Scientist: The target is bacterial D-aminoacyl-tRNA deacylase, with this sequence: MKLCIQRVSSAFVRVKGETVSEIGKGLLILFGAEKGDQEEFISFLAKKACNLRVFEDENGKMSFSVKDIDGSVITVSQFTLAADCRKGLRPDFGNALEPELAEKYYEKFADLCRTELGADKVGTGIFRAEMEVGLVNDGPVTIILEKSIQGR

The starting minibinder is: GRRERDAERLLELLSKDPESLTPEEVEEIGSLVERLAGGKAIAPLVGDRLYIVMPASKEKATVKELEEALKDKFEIRVYRQPSGKRVLIVIRKR

A model of the two together, with the target as the first chain:
Amino acid sequence: MKLCIQRVSSAFVRVKGETVSEIGKGLLILFGAEKGDQEEFISFLAKKACNLRVFEDENGKMSFSVKDIDGSVITVSQFTLAADCRKGLRPDFGNALEPELAEKYYEKFADLCRTELGADKVGTGIFRAEMEVGLVNDGPVTIILEKSIQGR
Amino acid sequence: GRRERDAERLLELLSKDPESLTPEEVEEIGSLVERLAGGKAIAPLVGDRLYIVMPASKEKATVKELEEALKDKFEIRVYRQPSGKRVLIVIRKR
């Protein structure tokens, strides 16, 4: 299970030209479920992402989480995070979790973020829809988080 | 009236096997939702789920009509987005 987390001054998701979700200061979180993922990984990563200290204090030190600054997140399902690109130029997505279960895990991840931050602090995309995802990375700051059976 | 006819037609289309829907029927679902919302809305259909993105000001009236039209055949969940301006409504067969 993988997250790609970007610190943003703003972000949005649009579908068919219409805004589904938009935030100011916070995080854009890409979520990718993989084969062999277990439900306990979802709670581990949701708590970690919401409490990850990537926001700077007055001295420029990363001291605050998105929760500490009362910030917002947008969570976006992104199965391509499961890409294996080690063999040739065509990405292999064979390790991506099957769509039905991946949707269930994505919904649970978003719900757990709502528990951590408050329901009005969590925006979503639409699972497997074509989406325009826009952001202003603030920094930049980009963090990859993973959890897998192999003790990651 | 027209709203009741639109809600009944939407139920008819959602009761079909999603794989059997023609491109014209998928477009019709979007148009029906836009009329029910009374303004700008989108209704992407992904798999067996209908997603409706609409103004938060129209939420209660639209959900009420959908509940009356869909009865106990469909589950309806509503999520407020962080801006407070829009809602995401998710409809799936029970």
């Amino acid at each position: 299970m993988k997250l790609c987390i970007q610190r943003v001054s703003s972000a949005f998701v649009r579908v068919k030209g219409e805004t589904v979700s938009e935030i100011g200061k916070g995080l854009l979180i890409l979520f990718g479920a993989e084969k062999g993922d277990q439900e306990e990984f979802i709670s581990f990563l949701a708590k970690k992402a919401c409490n990850l200290r990537v926001f700077e204090d007055e001295n420029g030190k990363m001291s605050f989480s998105v929760k500490d600054i009362d910030g917002s997140v947008i969570t976006v399902s992104q199965f391509t995070l499961a890409a294996d690109c080690r063999k040739g130029l065509r990405p292999d997505f064979g390790n991506a979790l099957e769509p039905e279960l991946a949707e269930k895990y994505y919904e649970k991840f978003a719900d757990l973020c709502r528990t951590e931050l408050g329901a009005d602090k969590v925006g979503t995309g639409i699972f497997r829809a074509e989406m325009e995802v826009g952001l202003v990375n603030d920094g930049p700051v980009t963090i990859i988080l993973e959890k897998s059976i192999q003790g990651r | 009236g027209r709203r009741e006819r639109d809600a009944e037609r939407l139920l008819e289309l959602l009761s079909k096997d999603p794989e059997s829907l023609t491109p014209e029927e998928v477009e019709e679902i979007g148009s029906l939702v836009e009329r029910l919302a009374g303004g700008k809305a989108i209704a992407p259909l992904v798999g067996d789920r209908l997603y409706i993105v609409m103004p938060a000001s129209k939420e209660k009236a639209t959900v009420k009509e959908l509940e009356e039209a869909l009865k106990d055949k469909f589950e309806i969940r509503v999520y407020r987005q962080p801006s407070g301006k829009r809602v995401l409504i998710v409809i799936r067969k029970r």

Colleague: Every structure and every effect on binding here is computed by prediction, not measured.

Scientist: What does Tyr51Phe/Gln81Ser do to the binder?

Colleague: The modelled interface deteriorates sharply. In the parent, Tyr51 on the second strand hydrogen-bonds to the target's Glu103 and rests against its Ile126, while Gln81, in a loop, hydrogen-bonds to the target's Ser21. Phenylalanine lacks the hydroxyl and serine has less reach, but the mutant cannot be placed reliably on the target, and neither replacement can be singled out.

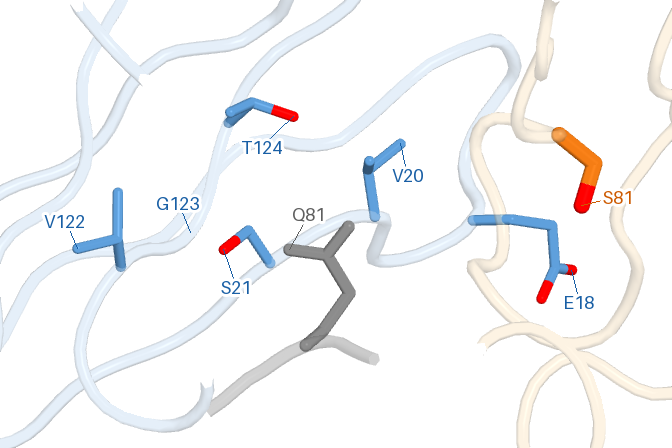
Gln81Ser, with the mutant laid onto the parent's pose near target Val20, Ser21 and Thr124, shows the old side chain in gray, the new one in orange and target residues in blue. Only one of the repeated predictions is pictured each time, with dashes for its possible hydrogen bonds; the text goes by what most predictions agree on, which may be fewer bonds.

Scientist: And Tyr79Asn/Pro82His?

Colleague: Predicted affinity decreases. The parent's Tyr79, on the third strand, lies against target Arg114, and its loop residue Pro82 nestles among target Ile23, Lys121, Val122 and Gly123. Putting polar groups at both sites could spoil that packing, though the mutant's position is too uncertain to tell.

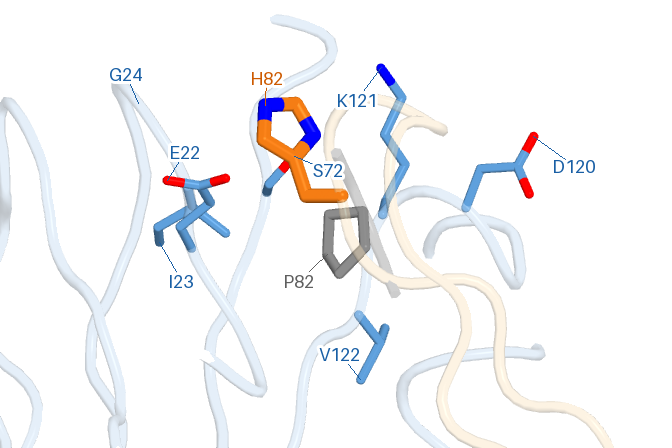
Pro82His is shown with target Glu22, Ile23, Lys121 and Val122.

Scientist: How does Tyr79Trp/Gln81Asn fare?

Colleague: It is expected to reduce affinity. Tryptophan enlarges the ring that faced target Arg114, and asparagine shortens the side chain that reached target Ser21. Again no dependable binding arrangement emerges, so the cause is unclear and the starting design remains the parent.

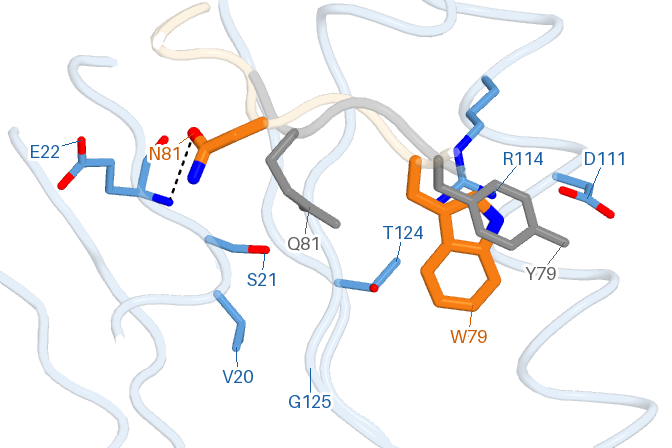
Tyr79Trp and Gln81Asn appear with target Ser21, Arg114 and Thr124.

Scientist: What about Pro44Val?

Colleague: The modelled interface improves greatly. Proline, on the binder's first strand, only grazed target Val15, Lys16 and Ile126. Valine settles against Lys16 and Ile126, and the backbone of the binder's Ala43 gains a hydrogen bond to Lys16. Valine suits strands better than proline does, so it probably helps both the backbone shape and the nonpolar fit. This mutant becomes the parent.

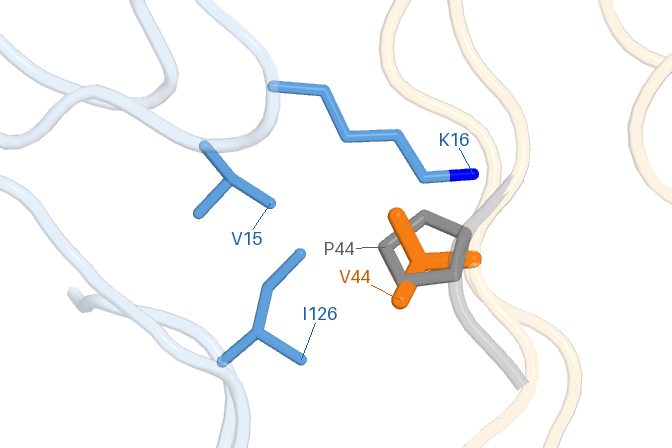
Pro44Val is drawn beside target Val15, Lys16 and Ile126.

Scientist: What follows from Tyr79Phe/Ser83Pro?

Colleague: Predicted affinity increases, and both replacements are kept. Phe79 still lies against target Arg114, and Pro83 touches target Glu22 as serine did. Nearby, binder Gln81 gains contact with target Val20 and hydrogen bonding to Thr124, although binder Lys40 and Pro82 lose some packing. Proline may steady the loop that carries Gln81, but the credit cannot be divided between the two changes.

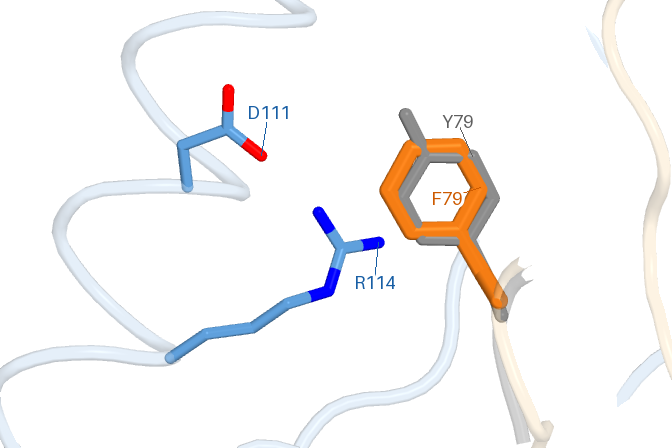
Tyr79Phe is shown with target Asp111 and Arg114.

Scientist: And Arg86Tyr?

Colleague: That is expected to reduce affinity severely. From the binder's fourth strand, Arg86 forms a salt bridge with target Glu18 and a hydrogen bond to the backbone of target Thr19. Tyrosine merely leans on Thr19. This edge of the target seems to need a long, positively charged hydrogen-bond donor, and a neutral ring is a poor substitute.

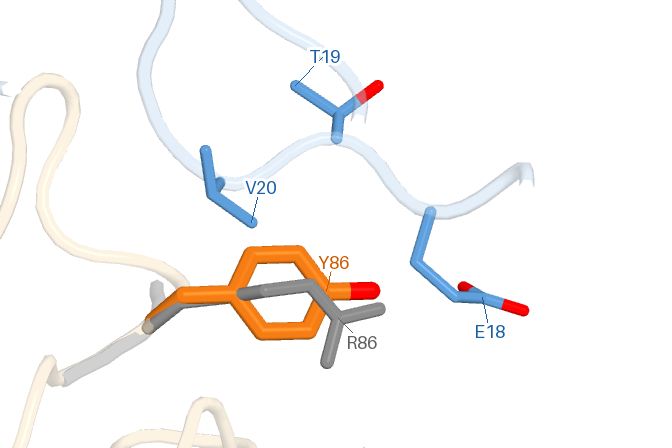
Arg86Tyr appears beside target Glu18, Thr19 and Val20.

Scientist: What happens with Val46Trp/Gln81Ile?

Colleague: Predicted affinity decreases steeply. On the binder's first strand, Val46 only brushed target Phe127 and Arg128, whereas tryptophan spreads over both and reaches Pro99 and Glu103. Meanwhile, Ile81 keeps contact with target Ser21 but loses Val20 and the hydrogen bonds to Thr124, which its nonpolar side chain cannot make. That loss is a plausible cause, though the bulky tryptophan could also contribute.

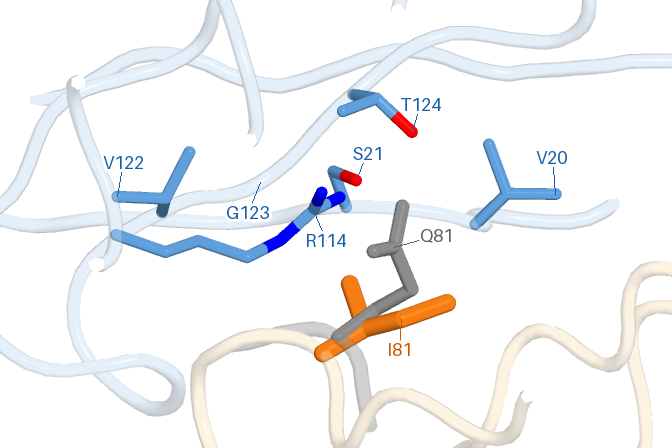
Gln81Ile is drawn with target Val20, Ser21 and Thr124.

Scientist: How about Pro82Ile/Pro83Asn?

Colleague: The modelled interface deteriorates markedly. Ile82 still touches target Ile23 and Gly123, but loses Val122 and the backbone-to-backbone hydrogen bond with Glu22. Asn83 leaves Glu22 and only skims target Asp120, while binder Gln81 slips off target Val20 and Ser21. Removing both prolines probably loosens the loop shape that positions these contacts.

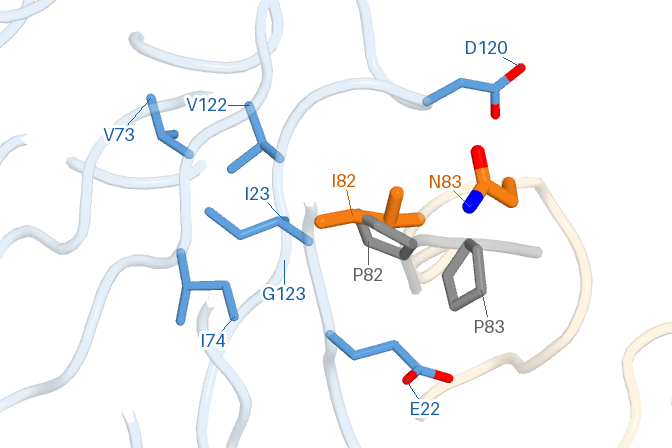
Pro82Ile and Pro83Asn are shown with target Glu22, Ile23, Asp120, Val122 and Gly123.

Scientist: What does Tyr51Leu do?

Colleague: It brings a large decrease in predicted affinity. Leucine cannot hydrogen-bond to target Glu103 and hardly reaches Ile126, and binder Gln81 also loses its contact with target Ser21. Since the hydroxyl and the ring go together, this mutant alone cannot say which matters.

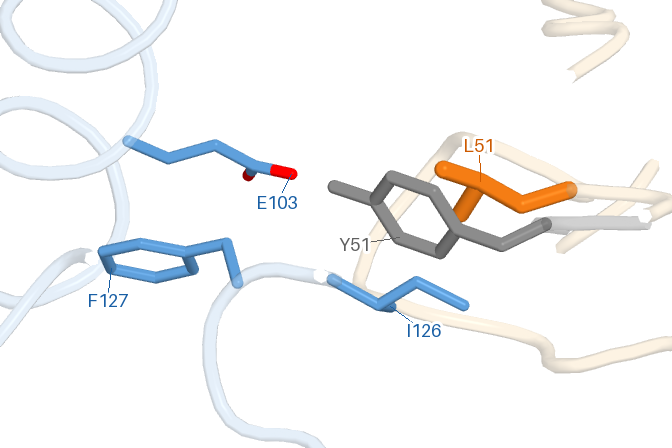
Tyr51Leu appears with target Glu103, Ile126 and Phe127.

Scientist: And Pro82Phe?

Colleague: The modelled interface deteriorates. Phenylalanine rests on target Glu22, giving up the backbone hydrogen bond to it and the contacts with Ile23, Val122 and Gly123. Binder Pro83 loses Glu22 as well. Proline's compact, constrained ring appears to fit here in a way that larger side chains do not, which agrees with the paired histidine and isoleucine mutants.

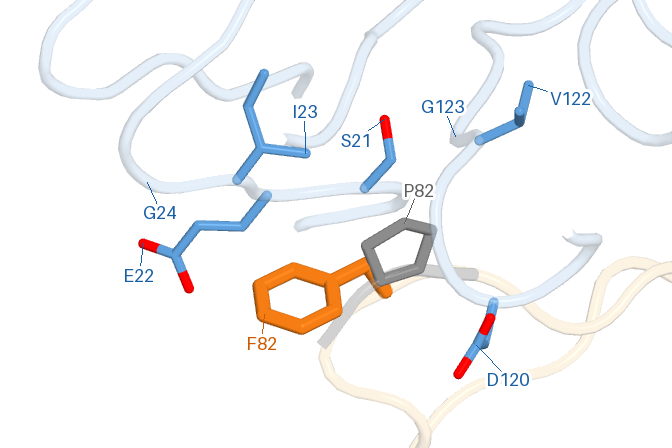
Pro82Phe is drawn beside target Glu22, Ile23, Val122 and Gly123.

Scientist: What about Tyr51Phe by itself?

Colleague: Predicted affinity is essentially unchanged, so the parent keeps tyrosine. The hydrogen bond to target Glu103 disappears, but the ring stays against Ile126. Together with the leucine mutant, this suggests that aromatic packing matters and the hydroxyl is dispensable. It also casts suspicion on Gln81Ser in the first mutant, although that had a different parent.

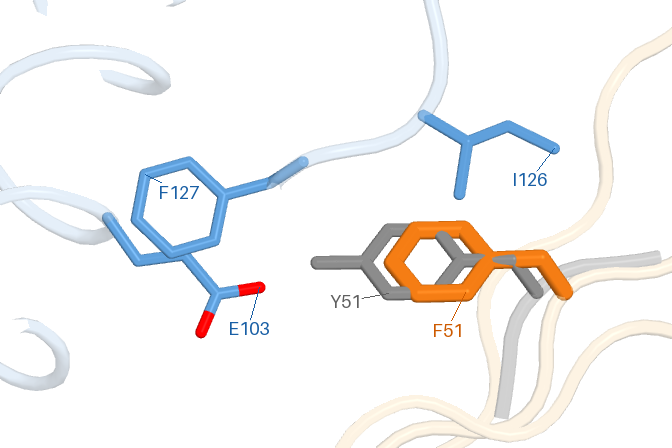
Tyr51Phe is shown beside target Glu103, Ile126 and Phe127.

Scientist: How does Val46Ala/Gln81Glu turn out?

Colleague: It is expected to reduce affinity substantially. Ala46 makes only glancing contact with target Glu103 and Phe127. Glu81 keeps target Val20, Ser21 and the bond to Thr124's backbone, and adds Gly123, but loses the other hydrogen bond to Thr124. Elsewhere, binder Arg92 loses a salt bridge with target Glu107. A charge may sit poorly where the neutral amide fitted, but these modest shifts do not fully explain so large a drop.

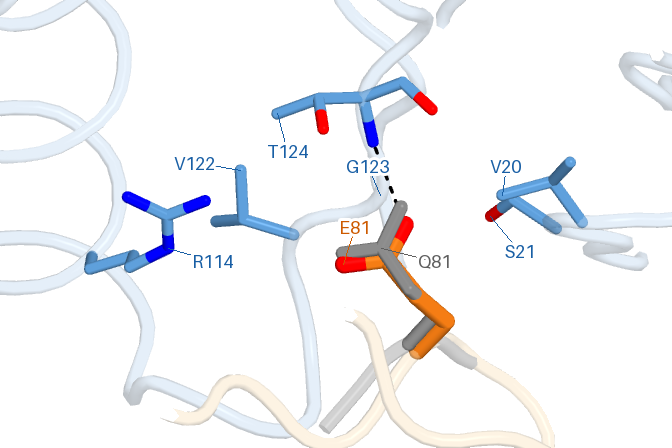
Gln81Glu appears with target Val20, Ser21, Gly123 and Thr124.

Scientist: And Arg49Lys/Arg80Gln?

Colleague: The modelled interface holds about steady, and neither replacement is carried forward. Lys49, on the binder's second strand, keeps the salt bridge with target Glu103 and adds one with Glu107, as binder Arg92 loses its own. Either positive side chain seems to suit this acidic helix. Position 80, on the third strand, is only loosely in touch with target Ala119 and Val122, before and after.

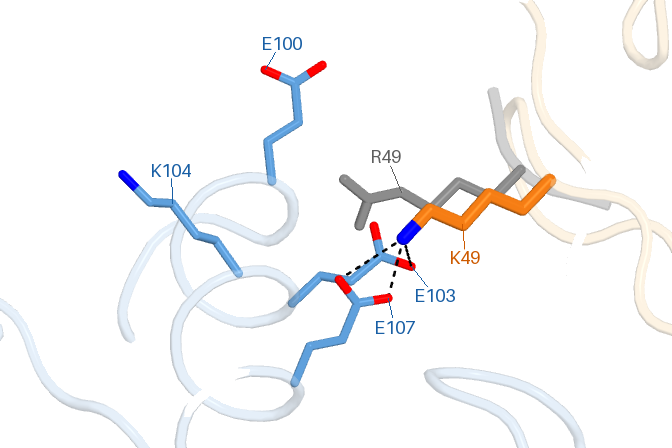
Arg49Lys is drawn with target Glu100, Glu103, Lys104 and Glu107.

Scientist: What comes of Val46Ser/Thr62Ile?

Colleague: The pair is expected to enhance affinity, and this mutant becomes the parent. Serine turns valine's faint contact into a hydrogen bond with the backbone of target Phe127, which neither alanine nor tryptophan made. Binder Ile42 also gains contact with target Lys16, and binder Arg49 with target Glu107. Position 62, in the binder's third helix, has no lasting target contact either way. Serine is the likelier contributor, but an indirect effect of isoleucine cannot be excluded.

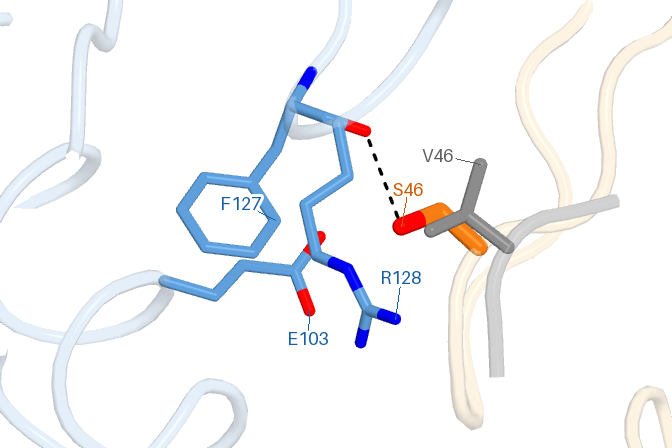
Val46Ser is shown with target Glu103, Phe127 and Arg128.

Scientist: What about Glu27Asp/Lys40Ala?

Colleague: There is little change in predicted affinity, and the parent stays. Aspartate, in the binder's second helix, preserves the salt bridge with target Lys16 despite being shorter. Alanine at loop position 40 nearly loses touch with target Glu18, suggesting that the lysine's contact adds little.

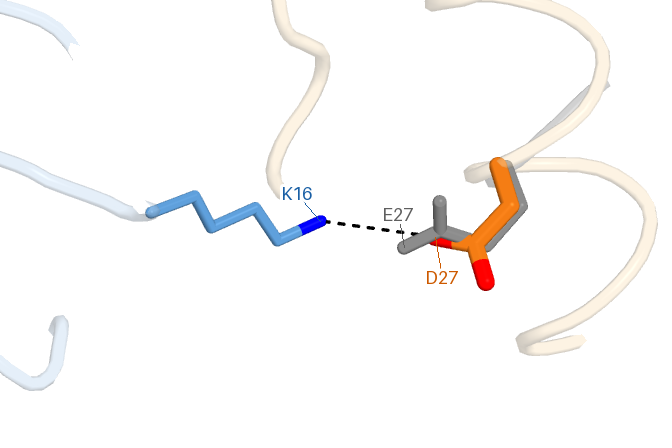
Glu27Asp appears beside target Lys16.

Scientist: And Arg49Ile/Gln81Ser?

Colleague: Predicted affinity decreases. Ile49 still touches target Glu103 but cannot form salt bridges with it or Glu107; binder Arg92 takes those up, while binder Tyr51 loses its hydrogen bond to Glu103. Ser81 bonds to the backbone of target Val20 but no longer reaches Thr124 or lies against Ser21. Either replacement could account for the decline.

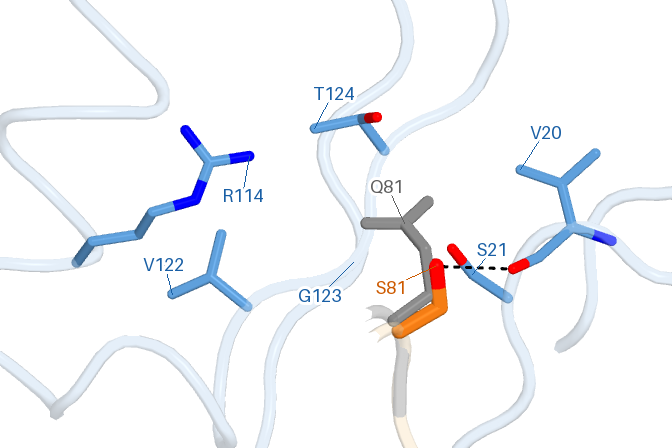
Gln81Ser is drawn with target Val20, Ser21 and Thr124.

Scientist: Which design is best overall?

Colleague: The one carrying Pro44Val/Val46Ser/Thr62Ile/Tyr79Phe/Ser83Pro. Its interface is confidently modelled, and its predicted affinity is far above that of the starting design. Its sequence is: GRRERDAERLLELLSKDPESLTPEEVEEIGSLVERLAGGKAIAVLSGDRLYIVMPASKEKAIVKELEEALKDKFEIRVFRQPPGKRVLIVIRKR

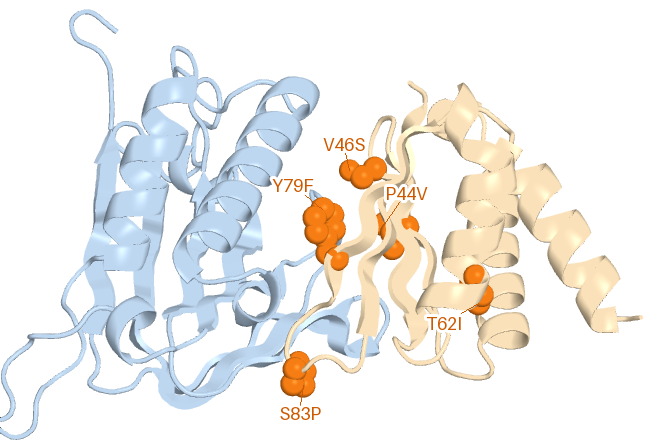
The whole final complex shows the target in pale blue and the binder in pale orange, with side chains that differ from the start as orange spheres.

Scientist: So what does this target want from a binder?

Colleague: The predictions favor covering target Ile126 with valine at binder position 44 and an aromatic ring at 51. They favor arginine at 86 for target Glu18 and Thr19, and proline at 82 against the target's Glu22, Ile23, Val122 and Gly123. Single replacements support each of those choices.

Paired replacements point, less firmly, to glutamine at 81 for target Thr124, serine at 46 for the Phe127 backbone, and a positive charge at 49 for Glu103 and Glu107. They also support phenylalanine at 79, against target Arg114, together with proline at 83. The binder's Tyr51 hydroxyl and Lys40 side chain look optional.

The predictions argue against proline at 44, leucine at 51, tyrosine at 86 and larger side chains at 82. Gln81 is also best left alone, since every mutant that replaced it had lower predicted affinity, though always alongside another change.